# Side-chain substitutions in a minibinder against a Haliscomenobacter deaminase

The site on this CMP/dCMP deaminase zinc-binding protein from Haliscomenobacter mixes aliphatic and aromatic side chains with charged ones. A binder must cover the nonpolar surface without burying unpaired charge. All structures here are computed, and every statement about binding derives from a prediction rather than a measurement.

Target sequence: MLNSSLHPFFLRCHELAATSAELGNPPVGAVLIRDGLIIAEGLELARSSGDVTRHAEIEAIRAAVHILKTSDLSDCELITTHEPCVMCAYAIRHYRIRRVVYELAVPTVGGVSSKFPVLSDPTFWEARPVPEIHLGF

Starting 89-residue minibinder: MDFERVVEEIARLSLEELRELFESPEFRRAAERYGLSVDDAPLVVLALKDYALAEAEGEPARVGFTLDELAEAFRERGLYDFFRELVRR

Here is the predicted structure of the unmutated complex.
Amino acid sequence: MLNSSLHPFFLRCHELAATSAELGNPPVGAVLIRDGLIIAEGLELARSSGDVTRHAEIEAIRAAVHILKTSDLSDCELITTHEPCVMCAYAIRHYRIRRVVYELAVPTVGGVSSKFPVLSDPTFWEARPVPEIHLGF
Amino acid sequence: MDFERVVEEIARLSLEELRELFESPEFRRAAERYGLSVDDAPLVVLALKDYALAEAEGEPARVGFTLDELAEAFRERGLYDFFRELVRR
């Protein structure tokens, strides 16, 4: 697992992460996949925009909702460079995203590995299913 | 400053308390008064929760904002009073 180009979707996330960093934000990038195709992309823009909700995952989700004209993303998978934080984990569940794959755990604020496991706790929000969750390295 | 108290109050809320807050009609009405959609209002609150978690671990820099920067970002968006309204309950 030392090859950083194992999958084209992660390669695209890394390109987006580099763009996020060029704009003065943390190097995070995310894509939403439907039927094997990237339908939306997200840059981390929170610091440069002053809108603390503009994480890469949120940006990708907002774009997908706009393009698909629906808040039901249950046919979609989220691929991202970093473990989604609590805020992003809430959004992933709210929009019913089927699967989440990330490369790096973030135990301080991560929705799986922190003390607030919003992404992985089925009892938190029974009306919104837990996605399939994969750590990709 | 008052914002530190807002952060402390949000930090005390459990996941169940946050879910109950987001589902309450009071939260919806407050969000509407401050121009936040039903979909966005919980995210704004949870951005503070992320900061509170990082601060509790002694690593507030991991969320990419200092407390002063976070306070200014919310003040510029007119959201300071939204948070104060939520924590009075």

Initially, binder helix 4 runs across target V52, M87 and Y90, while helix 2 meets target F116 and F124. Each round makes substitutions in the incumbent, the best design so far.

## 1. L46P/K49L/E57D/L70D

In this variant, the predicted interaction is greatly weakened. No reliable pose emerges. Originally, binder L46 contacts target M87 and Y90, K49 meets target F116, E57 pairs with target K115, and L70 covers target V52. Proline may distort helix 4, and aspartate is a poor partner for valine, but neither effect is isolated.

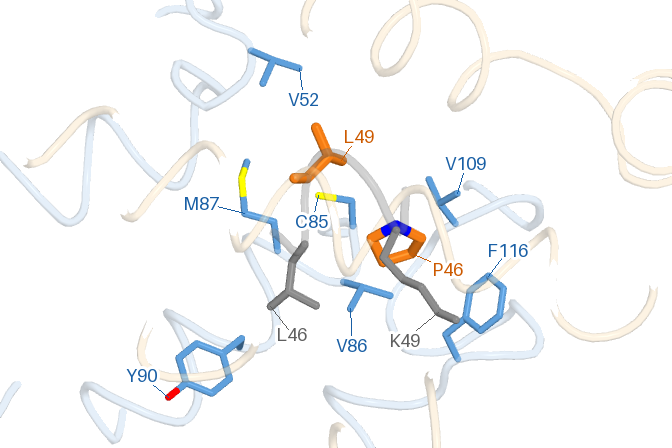
L46P/K49L near target M87, Y90 and F116, with old side chains gray, new ones orange and target residues blue. Throughout, dashed lines are the polar contacts of just the one model drawn; some don't hold up in repeat predictions, and the text doesn't count them.

## 2. E20R/R62A/L67F/V87R

For this variant, predicted affinity stays about level, and the incumbent remains. Binder A62 touches target T108 as the arginine does, suggesting that the long cationic side chain is dispensable. The other substituted positions make no persistent target contact before or after.

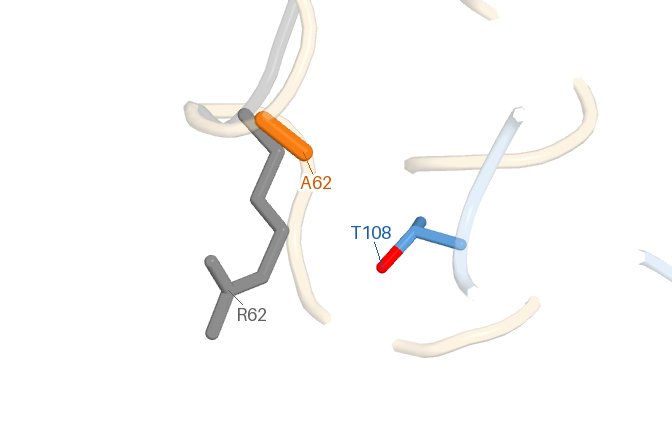
R62A beside target T108.

## 3. D50E/F74Y

In comparison to the incumbent, the binder carrying D50E/F74Y shows a predicted gain in affinity and replaces it. Binder E50 gives up the aspartate's hydrogen bonds to the backbone of target V86 and M87, keeps target C85 and reaches V109. Binder L53 gains target V86, while Y74 preserves the aromatic contact with target V52. Glutamate's extra methylene may improve packing, although the tyrosine could also contribute.

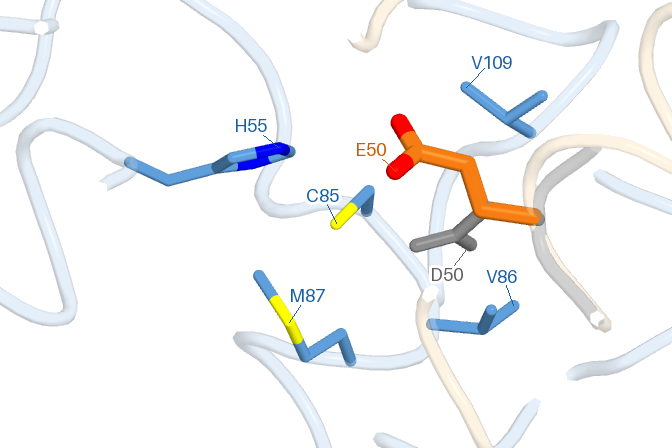
D50E among target C85, V86, M87 and V109.

## 4. L13R/L18F/L43F/L46F

Here the modelled interaction is much weaker. The complex cannot be placed with confidence. In the incumbent, binder L13 grazes target F116 and L18 rests against it, L43 contacts target T53, I58 and M87, and L46 contacts target M87 and Y90. Rigid rings may overcrowd spaces that suit leucine.

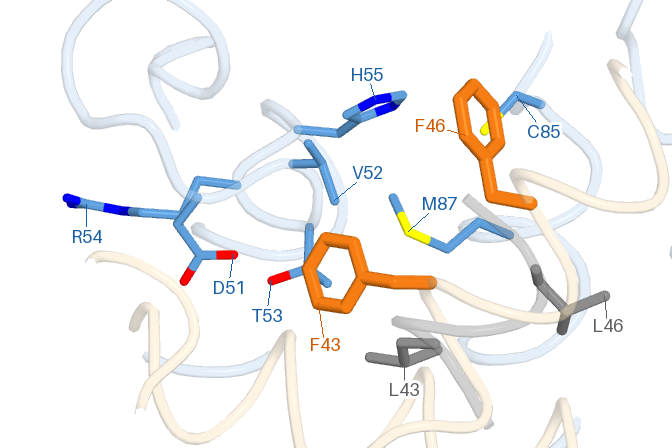
L43F/L46F laid onto the earlier design's pose, near target T53 and M87.

## 5. F22K/D40S/V63A/F65M

With these substitutions, expected affinity falls steeply. Binder K22 still meets target Y90, but without an aromatic ring. S40 loses the salt bridge to target R62, and M65 keeps target V52 while releasing A46 and R47, which binder A63 only brushes. Lost charge pairing and reduced nonpolar coverage are both plausible causes.

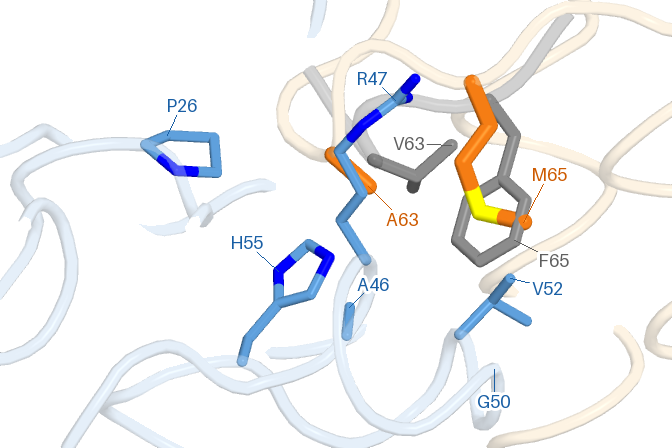
V63A/F65M near target A46, R47 and V52.

## 6. A54V/Y74N

The binder carrying A54V/Y74N shows a predicted loss of affinity. Binder position 54 stays marginal to target V109, whereas N74 no longer reaches target V52. A short amide probably cannot replace the surface that phenylalanine or tyrosine offers. Binder L15 and L18 also lose target V118 and F116, respectively.

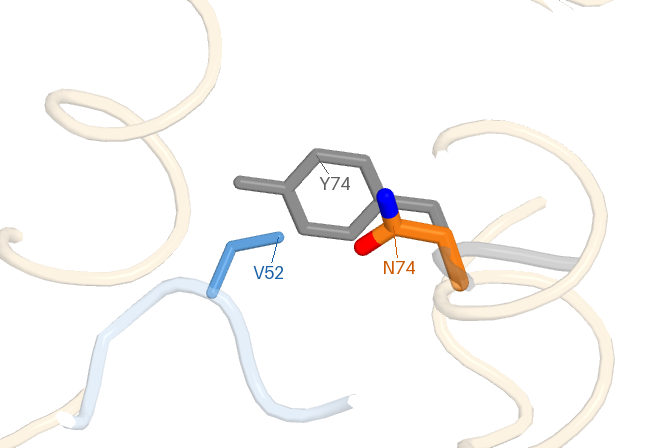
Y74N beside target V52.

## 7. D39E/E50K

In this variant, the predicted interaction is essentially preserved, so the incumbent stands. Binder E39 touches target H94 without the aspartate's hydrogen bond. K50 retains target C85 and V109 and adds H55. Tolerance of this charge reversal suggests that reach matters more than charge at binder position 50.

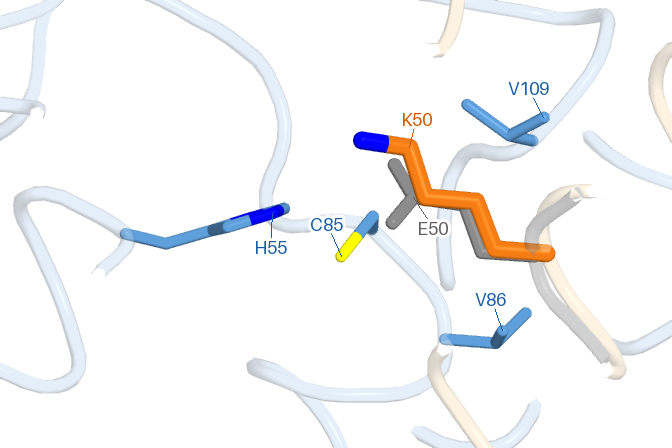
E50K among target H55, C85 and V109.

## 8. P42V/A73V

For P42V/A73V, computed affinity falls. Binder V42 meets target Y90 as the proline does. Binder position 73 moves from grazing target G50 and V52 to resting on G50, and binder R19 loses target W125. These small differences do not clearly explain the decline.

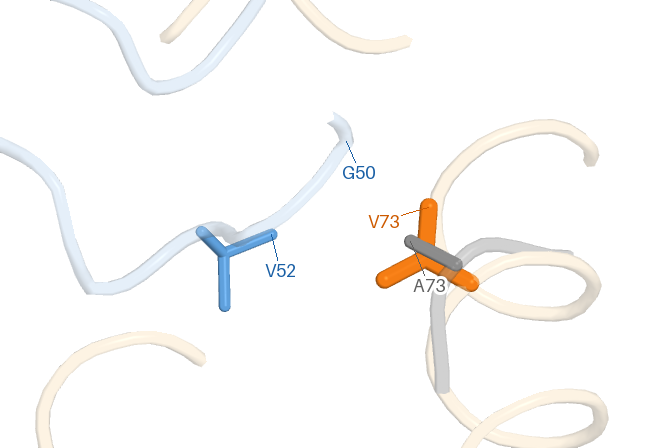
A73V near target G50 and V52.

## 9. L13R/K49Q

This pair brings a large predicted loss of affinity. The pose shifts, and neither new side chain keeps its predecessor's contact with target F116. Binder L18 loses that ring too. Lysine's methylene chain may cover it better than glutamine can, but L13R, shared with round 4, could equally be responsible.

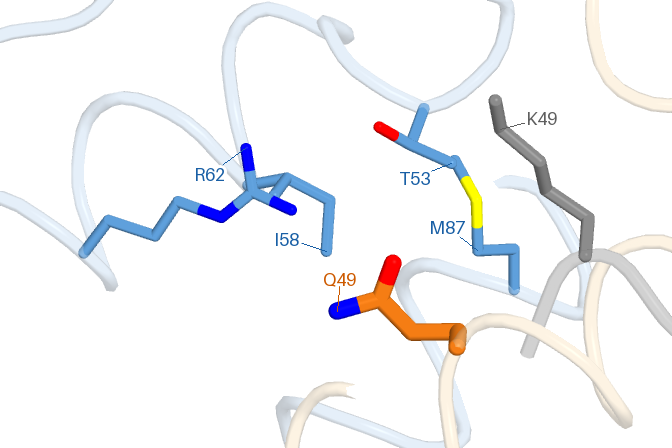
K49Q, with the old binder laid onto the new pose and target T53, I58, R62 and M87 drawn.

## 10. L43Y/L70D

In the L43Y/L70D variant, the modelled interaction is severely weakened. Binder Y43 keeps the leucine's partners and adds target Y90 and A91. However, D70 abandons target V52, and binder G64 loses its backbone hydrogen bond to target R47. As in round 1, aspartate plausibly disrupts nonpolar packing around target V52, though crowding by the tyrosine remains possible.

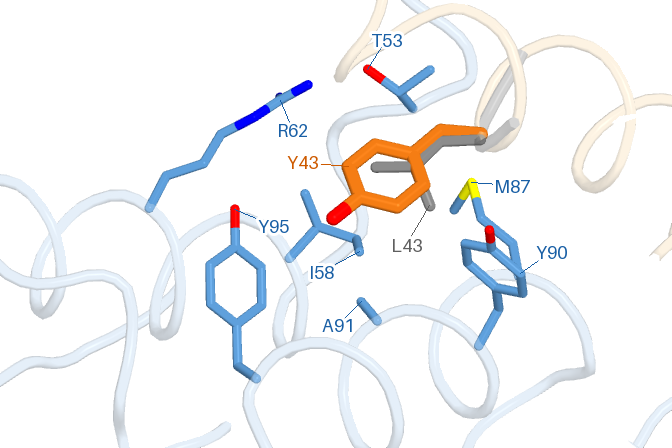
L43Y among target T53, I58, M87, Y90 and A91.

## 11. A30I/D39L/P42V/R62I

For this combination, predicted affinity rises, and it becomes the incumbent. Binder L39 trades a hydrogen bond with target H94 for packing against Y90, H94 and Y95, an aromatic patch that should suit leucine. Binder V42 keeps target Y90, I30 stays off the interface, and I62 remains peripheral. Binder L15, R19 and L43 lose target V118, W125 and T53, respectively. D39L is the likeliest contributor, particularly since P42V accompanies a decline in round 8, but it is not tested alone.

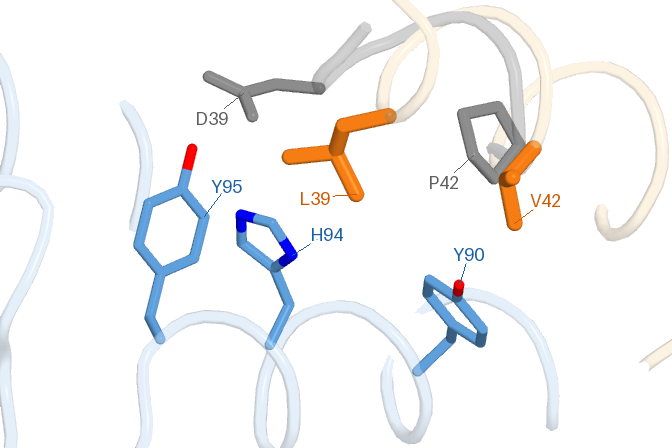
D39L/P42V against target Y90, H94 and Y95.

## 12. L15Y/L46I/A47M/A73Y

Relative to the new incumbent, this binder shows a large loss of computed affinity. Binder Y15 and I46 add target V86, M47 adds target M87, and Y73 hydrogen-bonds to target D51. Meanwhile, binder L39 loses target Y90 and H94, and K49 loses target F116. The added bulk may displace existing packing.

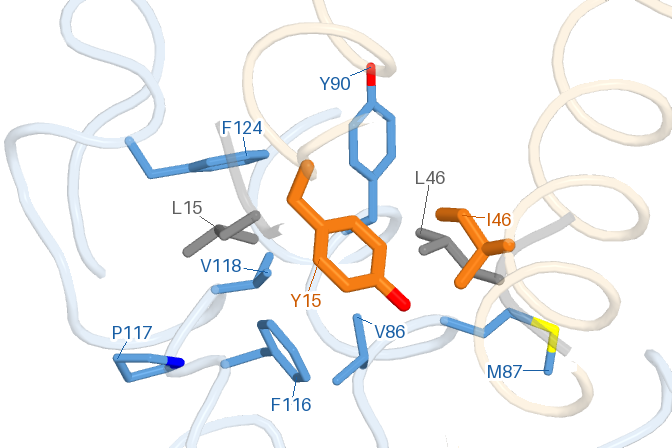
L15Y/L46I near target V86, M87, Y90, F116 and F124.

## 13. L15F/F22M/L53S/A54G

Here the predicted interaction is far weaker. Binder F15 adds target V118, but M22 loses target Y90. S53 only skims target F116, where leucine also covers V86 and V109, and G54 leaves the interface. Serine and glycine likely remove nonpolar surface and may also destabilize helix 4.

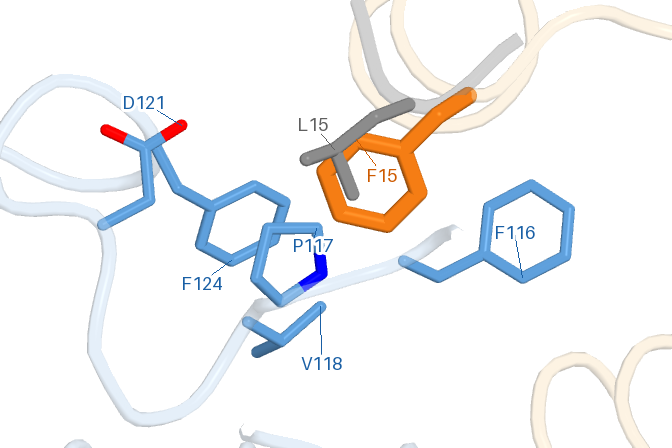
L15F among target F116, V118 and F124.

## 14. V44I/E69P

For V44I/E69P, expected affinity falls. Binder position 44 remains marginal to target T53, while P69 forfeits the salt bridge to target R47 and may strain helix 5. A new hydrogen bond from binder E59 to target T108 apparently does not compensate.

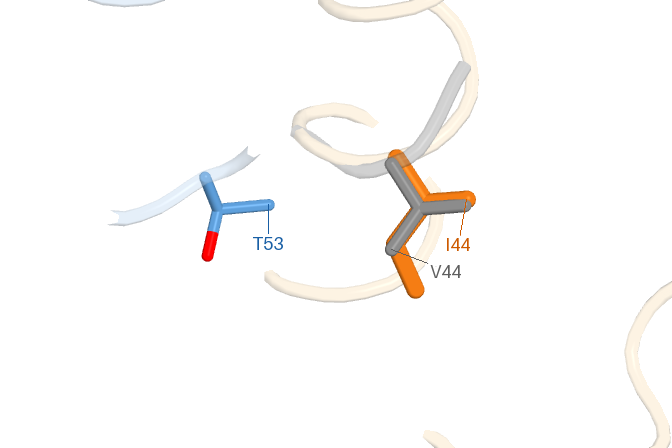
V44I beside target T53.

## 15. P25E/A73V

The binder carrying P25E/A73V shows little change in predicted affinity and is not carried forward. Binder position 25 stays clear of the target. V73 sits more firmly against target G50 and V52 than alanine does, with no evident benefit here or in round 8.

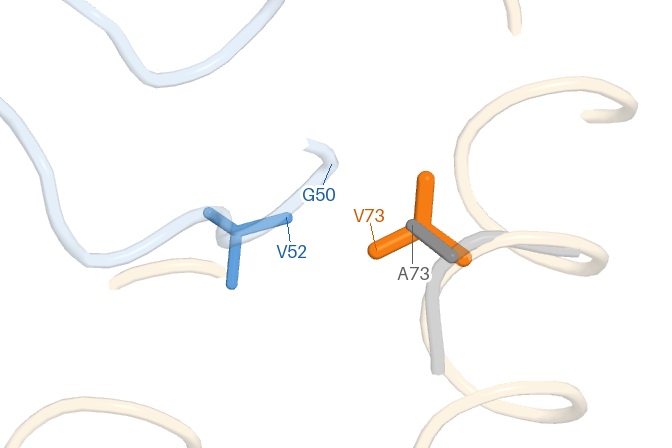
A73V against target G50 and V52.

## 16. L13I/L15I/L39V/A47Y

In this variant, the modelled interaction is weakened. Binder I13 loses its slight contact with target F116, while I15 keeps target F116 and F124. The shorter V39 retains target H94 but not Y90 or Y95. Y47 adds target H55 and M87, yet binder F22, L53 and L70 lose target Y90, V86 and V52, respectively. As in round 12, bulk at binder position 47 may disturb the fit.

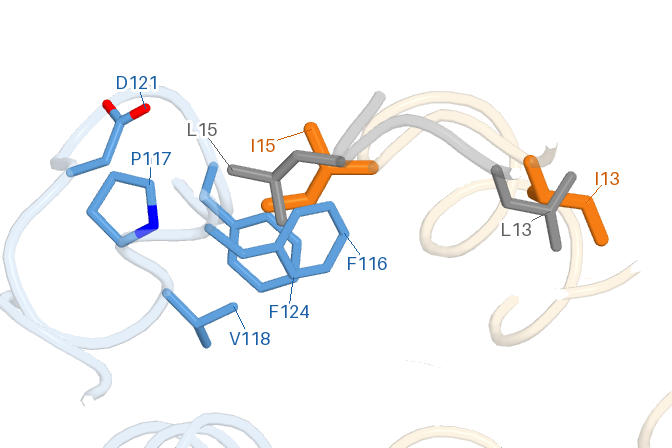
L13I/L15I near target F116 and F124.

## What the target asks of a binder

The best design by prediction is that of round 11, carrying A30I/D39L/P42V/D50E/R62I/F74Y, and its interface is modelled with confidence.

Final sequence: MDFERVVEEIARLSLEELRELFESPEFRRIAERYGLSVLDAVLVVLALKEYALAEAEGEPAIVGFTLDELAEAYRERGLYDFFRELVRR

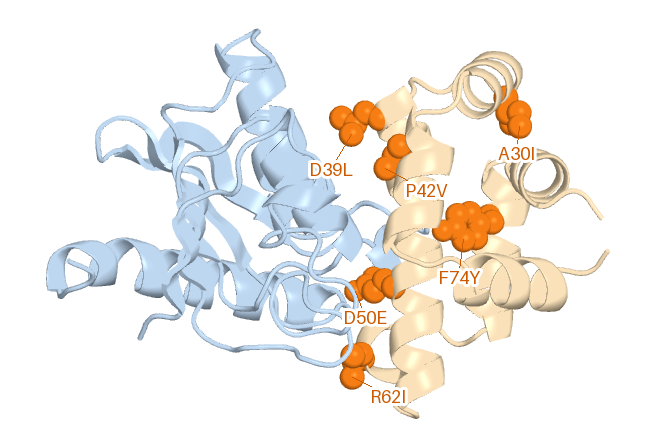
The final complex, with the target pale blue, the binder pale orange and side chains that differ from the start as orange spheres.

The predictions favor closely fitted nonpolar coverage, although grouped substitutions leave individual preferences as inferences. Binder F22, L39, L43 and L46 cover target M87 and the Y90/H94/Y95 patch. Binder L15, L18, K49 and L53 surround target F116. Binder A47, F65, L70 and an aromatic residue at 74 enclose target V52. Binder position 50 appears to suit a long side chain of either charge that reaches target V109. Around these patches, binder D40, E57, E69 and R77 pair with target R62, K115, R47 and D51, respectively.

The predictions disfavor aromatic residues at binder positions 15 and 43, extra bulk at 47, replacement of L13, L46 or K49, short polar residues at 53, 70 or 74, and proline at 69. New contacts appear to offer little when they cost the packing around target V52, Y90 or F116.